Reading a VH/VL interface on a GBBH-like N-terminal domain, one substitution at a time

The target is the gamma-butyrobetaine hydroxylase-like N-terminal domain-containing protein from a Planctomycetaceae bacterium, and the binder is an antibody Fv.

Target sequence: MPTVEPTQLTRLDDGALRIAWSNGEVRKYTVQELRSRCPCATCRQEAVASDAEMFPVLSVGGQEKLQIVRMTPMGNYAYAIEFSDGHNTGIYSLTLLVSLGEPDQ

Starting Fv, VH and VL: VH: QVQLVQSGGEVKKPGASVKVSCKASGYTISDYPISWVRQAPGQGLEWMGWINDFFALTKYAQKVQGRVSMTIDTHTSTANMELRSLRSDDTAVYYCAKGSPQVTLLNGFDGMDVWGQGTTVTVSS VL: DVVMTQSPLSLPVTLGQPASISCRSSQSLLDSNGNTYLSWFQQRPGQSPRRLIYKVSNRASGVPDRFSGSGSGTDFTLKISRVEAEDVGVYYCMQGTHDPATFGGGTKVEIK

Residues are numbered sequentially along each chain shown, so antibody positions may not match the usual schemes. All structures and outcomes here are computed; the verdicts come from predicted interface scores, not from measured affinities.

The site on the target is built from neighboring strands and loops. It offers a greasy patch (Leu9, Leu17, Ile68, Val69, Met71), two positive charges (Arg11, Arg70) and some polar edges (Thr7, Gln8, Thr72). In the starting model, VH made all the listed contacts. In CDR-H1, Asp31 formed a salt bridge with target Arg11. In CDR-H2, Asp53 did the same with Arg70, Phe54 and Phe55 covered the greasy patch, and Ala56 touched Thr72. In CDR-H3, Gln102, Thr104, Leu105 and Leu106 reached Asp13, Gln8, Leu9 and Thr7 respectively. This starting Fv was the first reference, and each mutant below was compared with the reference of its moment.

1. The first mutant carried Phe54Asn in VH CDR-H2. It was predicted to diminish binding severely, so the reference stayed. Phe54 had lain against target Arg11, Ile68, Val69 and Arg70, with a backbone-to-backbone hydrogen bond to Met71. With Asn54 the model gave no reliable placement, so no new contacts can be read. A likely reason is that a small polar side chain could not replace the ring's broad nonpolar surface.

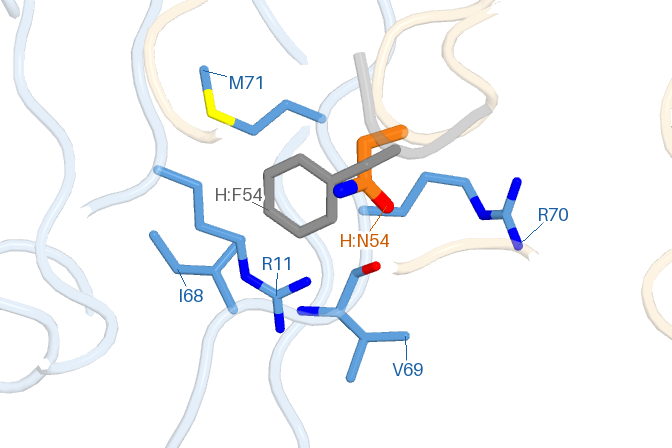
Close-up of VH Phe54Asn laid onto the earlier design's pose, with the old side chain gray, the new one orange, and target Arg11, Ile68, Val69, Arg70 and Met71 blue. Throughout, dashed lines are the polar contacts of just the one model drawn; some don't hold up in repeat predictions, and the text doesn't count them.

2. Next came Phe55Glu, one position along in CDR-H2. Binding was again predicted to fall sharply, and the reference was kept. Phe55 had sat on target Leu9, Leu17 and Met71, all nonpolar. The Glu55 interface could not be modelled with confidence. Placing a negative charge against that greasy surface probably cost a good deal.

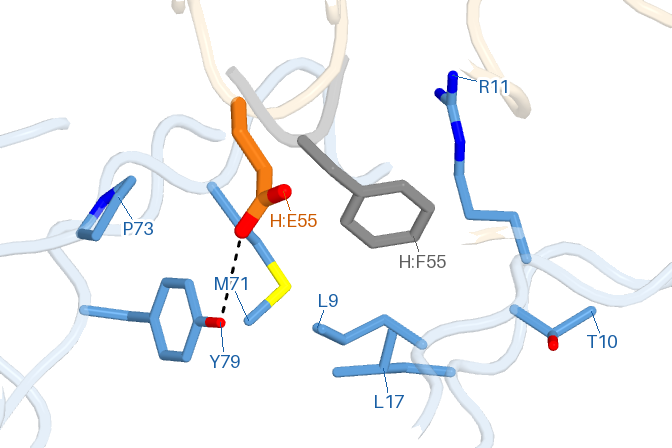
Close-up of VH Phe55Glu with target Leu9, Thr10, Arg11, Leu17, Met71, Pro73 and Tyr79.

3. Asp53Pro, also in CDR-H2, was predicted to diminish binding, plainly but less drastically. The reference did not change. Asp53 had paired its negative charge with the positive charge of target Arg70. Proline has no charge to offer, which may explain the loss, although the mutant's own contacts were too uncertain to show what took the place of the salt bridge.

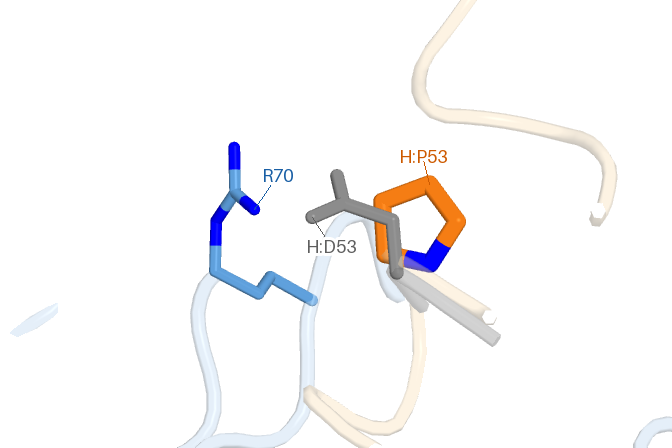
Close-up of VH Asp53Pro with target Arg70.

4. This mutant combined Asp31Gln in CDR-H1 with Phe54Trp and Ala56Leu in CDR-H2. Together they were predicted to diminish binding by a wide margin, and the reference stood. Before the change, Asp31 bridged to target Arg11, Phe54 covered Arg11 through Arg70 along the site, and Ala56 touched Thr72. Afterwards none of the three could be placed reliably. Losing the charge at 31 may have hurt, but this mutant alone cannot divide the blame.

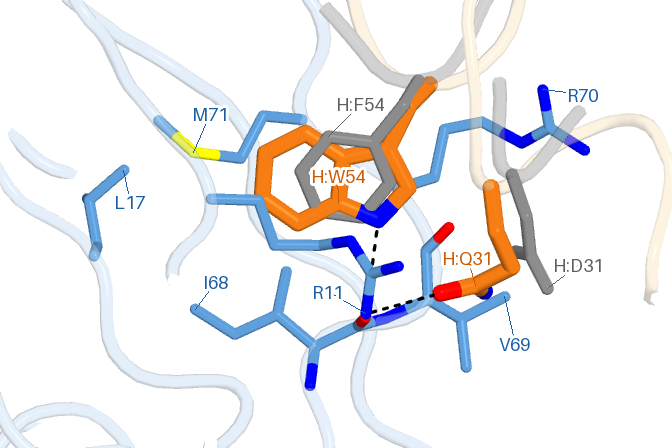
Close-up of VH Phe54Trp and Asp31Gln with target Arg11, Leu17, Ile68, Val69, Arg70 and Met71.

5. Phe54Ser was the sole substitution here. The prediction was a large drop in binding, leaving the reference in place. The phenylalanine's contacts with target Arg11, Ile68, Val69 and Arg70 had no dependable successor in the model. Serine is tiny and polar, so it presumably left much of that surface uncovered.

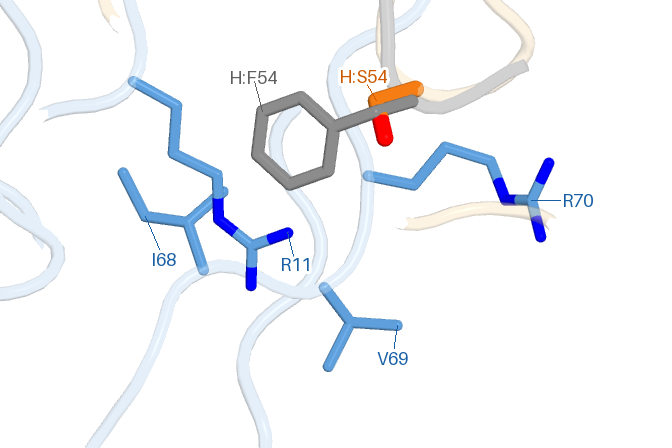
Close-up of VH Phe54Ser laid onto the earlier design's pose, with target Arg11, Ile68, Val69 and Arg70.

6. Leu105Phe moved attention to CDR-H3. It was predicted to diminish binding, and the reference was retained. Both Leu105 and Phe105 rested on target Leu9, but the binder shifted. VH Phe54 gained contact with Met71, while Gln102 lost its hydrogen bond to Asp13 and Thr104 let go of Gln8. The larger ring was perhaps too bulky to keep the rest of the loop in place.

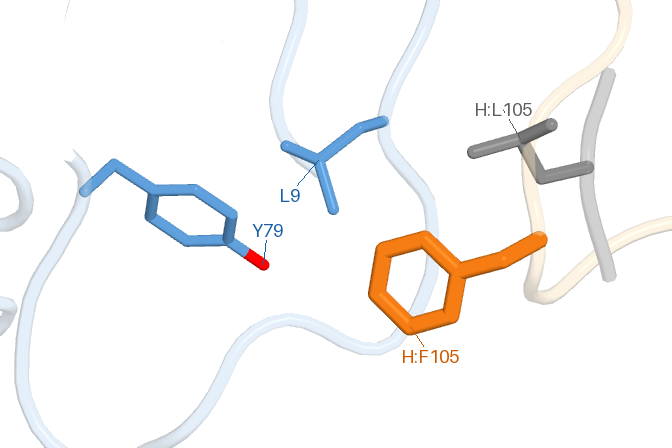
Close-up of VH Leu105Phe with target Leu9 and Tyr79.

7. With Thr104Met in CDR-H3, predicted binding was essentially unchanged, so the reference was not replaced. Thr104 had touched target Gln8, and Met104 did too. The hydrogen bond from VH Gln102 to target Asp13 disappeared. Since the prediction held level, that bond may contribute little.

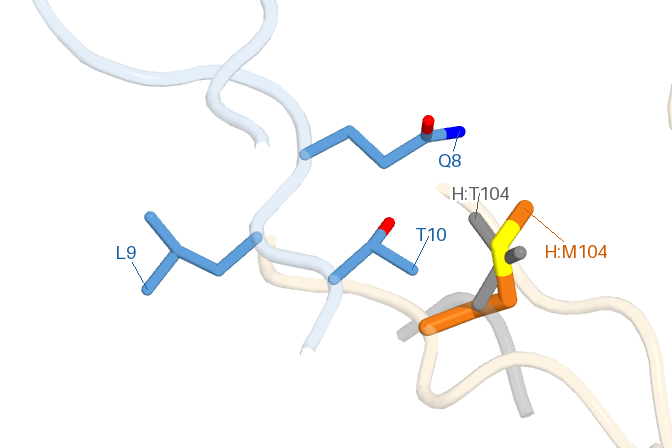
Close-up of VH Thr104Met with target Gln8, Leu9 and Thr10.

8. Phe55Thr was predicted to diminish binding, a clear loss that left the reference as it was. Where Phe55 had pressed on target Leu9, Leu17 and Met71, Thr55 made only slight contact with Leu9, Met71, Thr72 and Pro73. The binder also shifted: VH Phe54 met Met71 and Leu57 met Pro73, but Ala56 left Thr72 and the Gln102 bond to Asp13 was gone. Threonine probably has too little nonpolar surface to fill the space of a phenyl ring.

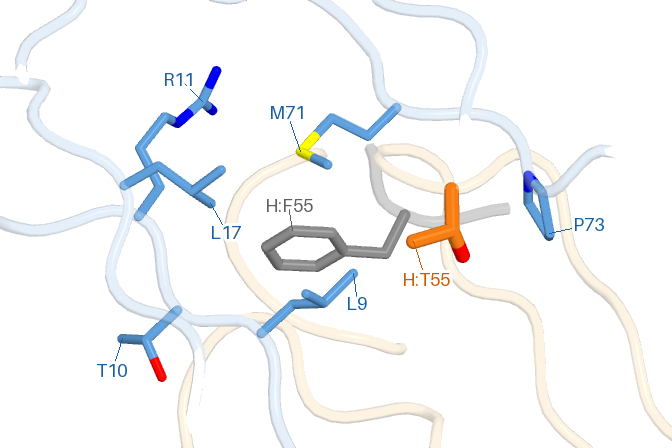
Close-up of VH Phe55Thr with target Leu9, Thr10, Arg11, Leu17, Met71 and Pro73.

9. Ala56His, in CDR-H2, was predicted to boost binding, and this mutant became the new reference. Position 56 touched target Thr72 before and after, now with a larger, polar ring. The binder settled slightly differently, bringing VH Leu57 onto Pro73, Gln102 onto Gln8, and the backbone of Val103 into a hydrogen bond with the backbone of Leu9. Gln102 gave up its bond to Asp13. The added contacts plausibly outweighed that loss.

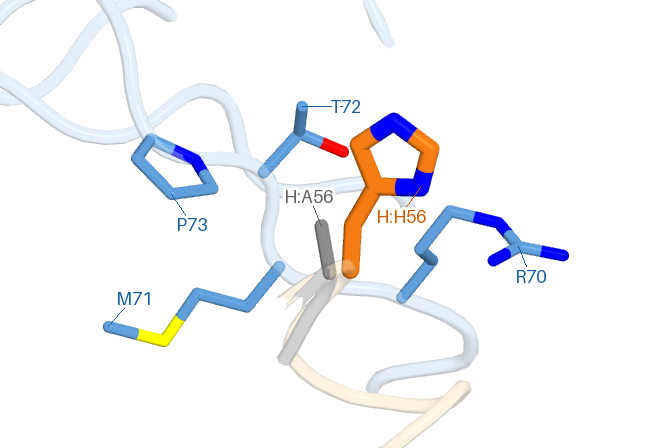
Close-up of VH Ala56His with target Arg70, Met71, Thr72 and Pro73.

10. Phe54Met was then tried on the His56 reference. It was predicted to diminish binding heavily, and the reference remained. Phe54 still covered target Arg11, Ile68, Val69 and Arg70 and kept its backbone bond to Met71; Met54 had no trustworthy modelled position. Methionine is nonpolar but not aromatic, so greasiness alone seems insufficient here.

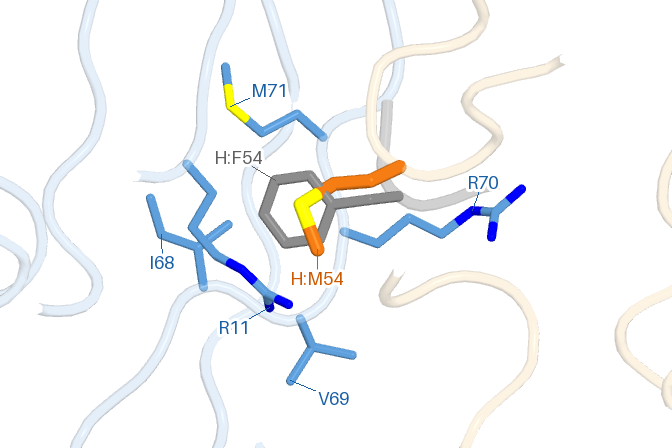
Close-up of VH Phe54Met with target Arg11, Ile68, Val69, Arg70 and Met71.

11. Thr104Asn returned to CDR-H3 and was predicted to boost binding. It was carried forward as the reference, alongside His56. Thr104 had only touched target Gln8, whereas Asn104 formed a hydrogen bond to it. VH Pro101 also came to rest on Thr10. Matching a polar target residue with a polar amide is a reasonable explanation for the gain.

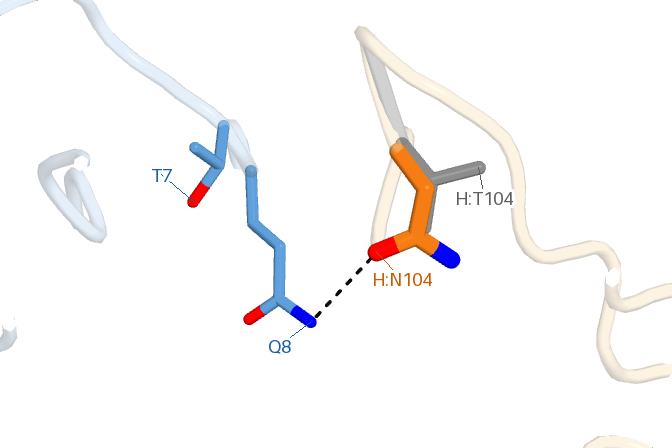
Close-up of VH Thr104Asn with target Thr7 and Gln8.

12. Phe54Trp, this time by itself, was predicted to diminish binding greatly. The reference held. On paper Trp54 looked generous: it kept the target contacts of Phe54, added Met71, and its side chain formed hydrogen bonds to the backbone of Ile68 and Val69. Yet VH Phe55 lost Thr10 and Leu17, and Pro101 lost Thr10. The larger ring may have crowded its neighbors, though the contacts do not fully account for so large a drop.

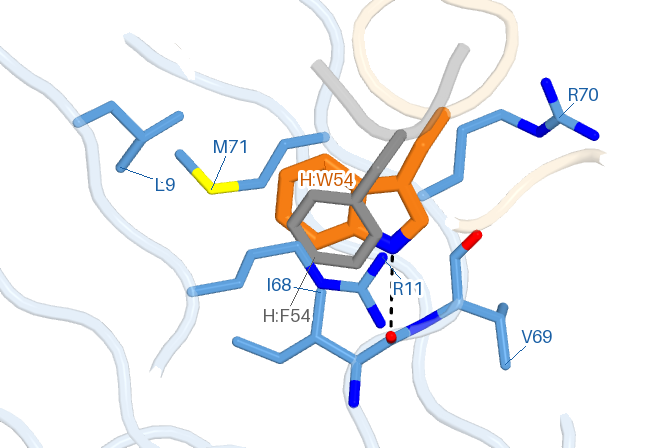
Close-up of VH Phe54Trp with target Leu9, Arg11, Ile68, Val69, Arg70 and Met71.

13. Gln102Glu and Leu105Lys in CDR-H3 were combined with His98Tyr in VL CDR-L3. The set was predicted to diminish binding strongly, so the reference stayed. Gln102 had touched target Gln8; Glu102 held no lasting contact. Leu105 had packed against Pro6, Thr7 and Leu9 with a backbone bond to Thr7; Lys105 met only Gln8. VL position 98 lacked a steady target contact either way. Elsewhere, VH Leu106 gained Leu9, Phe55 lost Thr10 and Leu17, and Pro101 lost Thr10. Exchanging a greasy side chain for a charged one at 105 is a plausible contributor, but the effects were not separated.

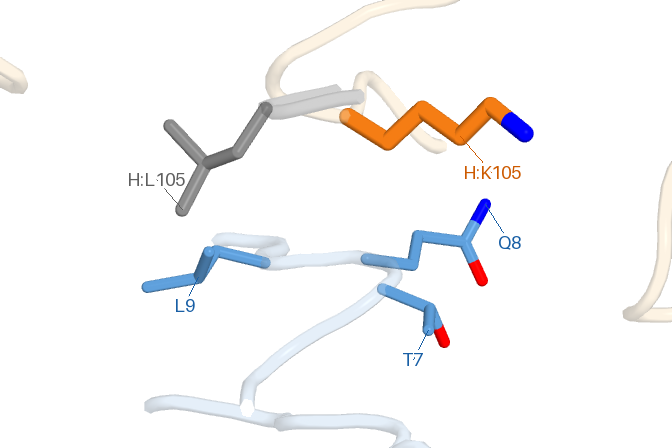
Close-up of VH Leu105Lys, with the old binder laid onto the new pose and target Thr7, Gln8 and Leu9.

14. Asn52Ser and Asp53Trp in CDR-H2 were joined by Val103Ile in CDR-H3. This combination was predicted to boost binding and became the reference, still carrying His56 and Asn104. Asp53 had bridged to target Arg70; Trp53 gave up that charge pairing but lay across Val69 and Arg70, while the backbone at 53 kept its hydrogen bond to Arg70. Position 52 had no steady contact before or after, and position 103 kept its backbone bond to Leu9. His56 gained a hydrogen bond to Thr72, and Gln102 reached Thr10 as Pro101 left it. The broad Trp53 surface may have helped, but no single substitution can claim the gain.

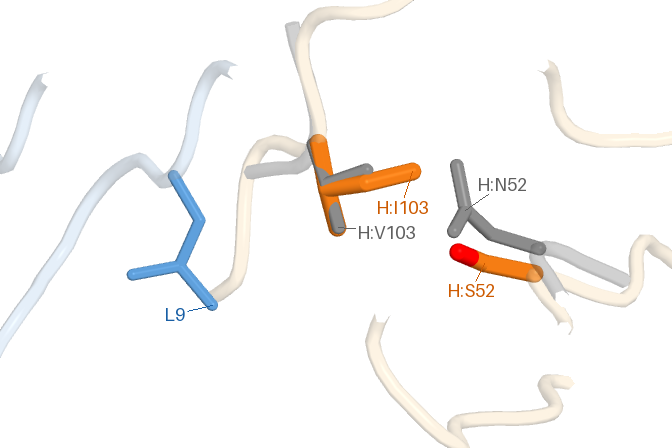
Close-up of VH Val103Ile and Asn52Ser with target Leu9.

15. Phe55Asp was predicted to diminish binding profoundly, and the reference was unchanged. Phe55 now covered target Leu9, Thr10, Leu17 and Met71; for Asp55 the model offered no dependable arrangement. As with glutamate, a negative charge was probably a poor match for this mostly nonpolar pocket.

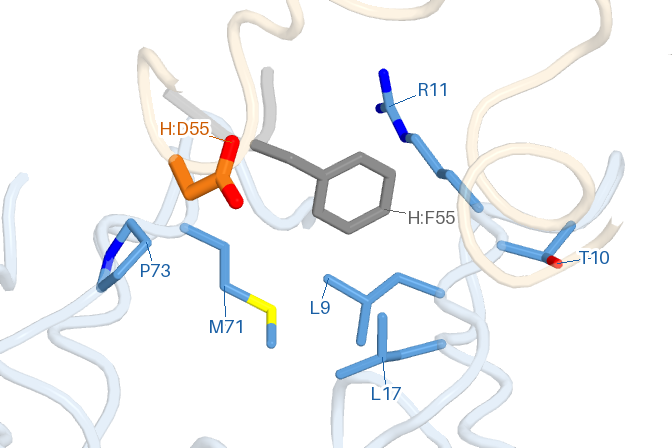
Close-up of VH Phe55Asp laid onto the earlier design's pose, with target Leu9, Thr10, Arg11, Leu17, Met71 and Pro73.

16. Ile103Tyr, in CDR-H3, was predicted to diminish binding by a large amount, so the reference stayed put. The backbone bond to target Leu9 survived, and VH His56 even gained a hydrogen bond to Arg70. Against that, Phe55 lost Thr10 and Leu105 lost Thr7. Tyrosine's bulk may have disturbed these neighbors, but such modest contact changes do not explain the size of the fall.

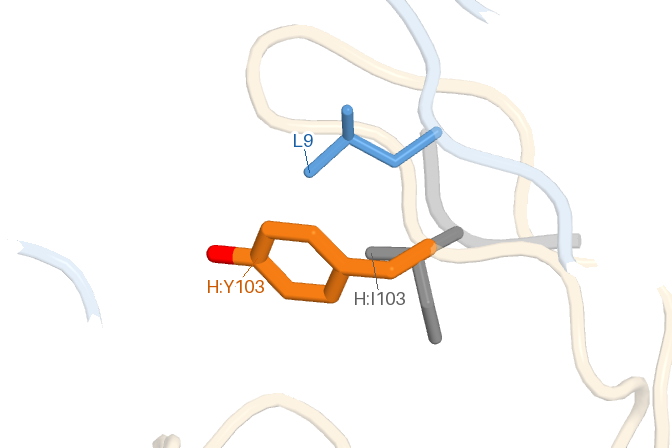
Close-up of VH Ile103Tyr with target Leu9.

The overall best was therefore the mutant carrying Asn52Ser, Asp53Trp, Ala56His, Val103Ile and Thr104Asn, all in VH. It was predicted to bind far better than the starting Fv.

Final Fv, VH and VL: VH: QVQLVQSGGEVKKPGASVKVSCKASGYTISDYPISWVRQAPGQGLEWMGWISWFFHLTKYAQKVQGRVSMTIDTHTSTANMELRSLRSDDTAVYYCAKGSPQINLLNGFDGMDVWGQGTTVTVSS VL: DVVMTQSPLSLPVTLGQPASISCRSSQSLLDSNGNTYLSWFQQRPGQSPRRLIYKVSNRASGVPDRFSGSGSGTDFTLKISRVEAEDVGVYYCMQGTHDPATFGGGTKVEIK

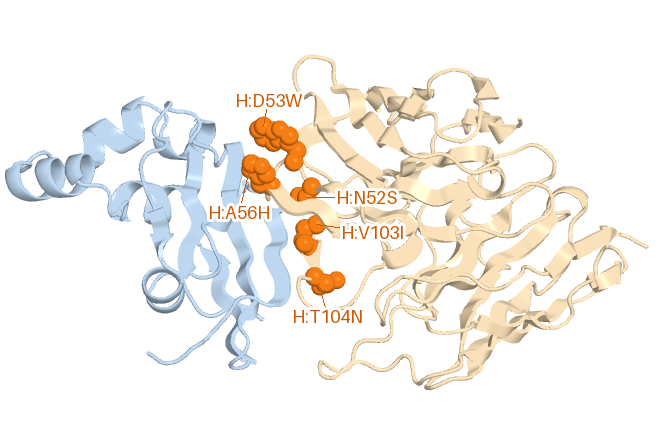
The whole final complex, with the target pale blue, the binder pale orange, and the side chains that differ from the start shown as orange spheres.

What does this target want from a binder? The predictions favor a VH-led interface centered on two phenylalanines. Position 54 should stay Phe: Asn, Ser, Met and Trp all fared much worse, so neither polarity, a flexible nonpolar chain nor a larger ring was a good substitute. Position 55 also favors Phe over target Leu9, Leu17 and Met71. Thr was a clear step down, and the acids Glu and Asp were worse still.

Around that core, the predictions favor His at 56 beside Thr72 and Asn at 104 for a hydrogen bond to Gln8; Met at 104 was merely neutral. At 53, facing Arg70, Asp was serviceable and Pro poor. Trp looks promising, but its gain came in company. At 105, Leu is the safer choice, since Phe was worse and Lys appeared only in a failing combination. At 103, Val and Ile were both compatible with good predictions, while Tyr was strongly disfavored even with the backbone bond intact.

Some advice must stay tentative. Asp31 keeps a sensible charge pairing with Arg11, and Gln102 touches Gln8 and Thr10, but both were changed only alongside other residues. The hydrogen bond from Gln102 to Asp13 appears expendable, as it was absent from the improved mutants. Above all, avoid acids against the greasy patch, and do not assume that a longer list of contacts means better predicted binding: Trp54 is the counterexample.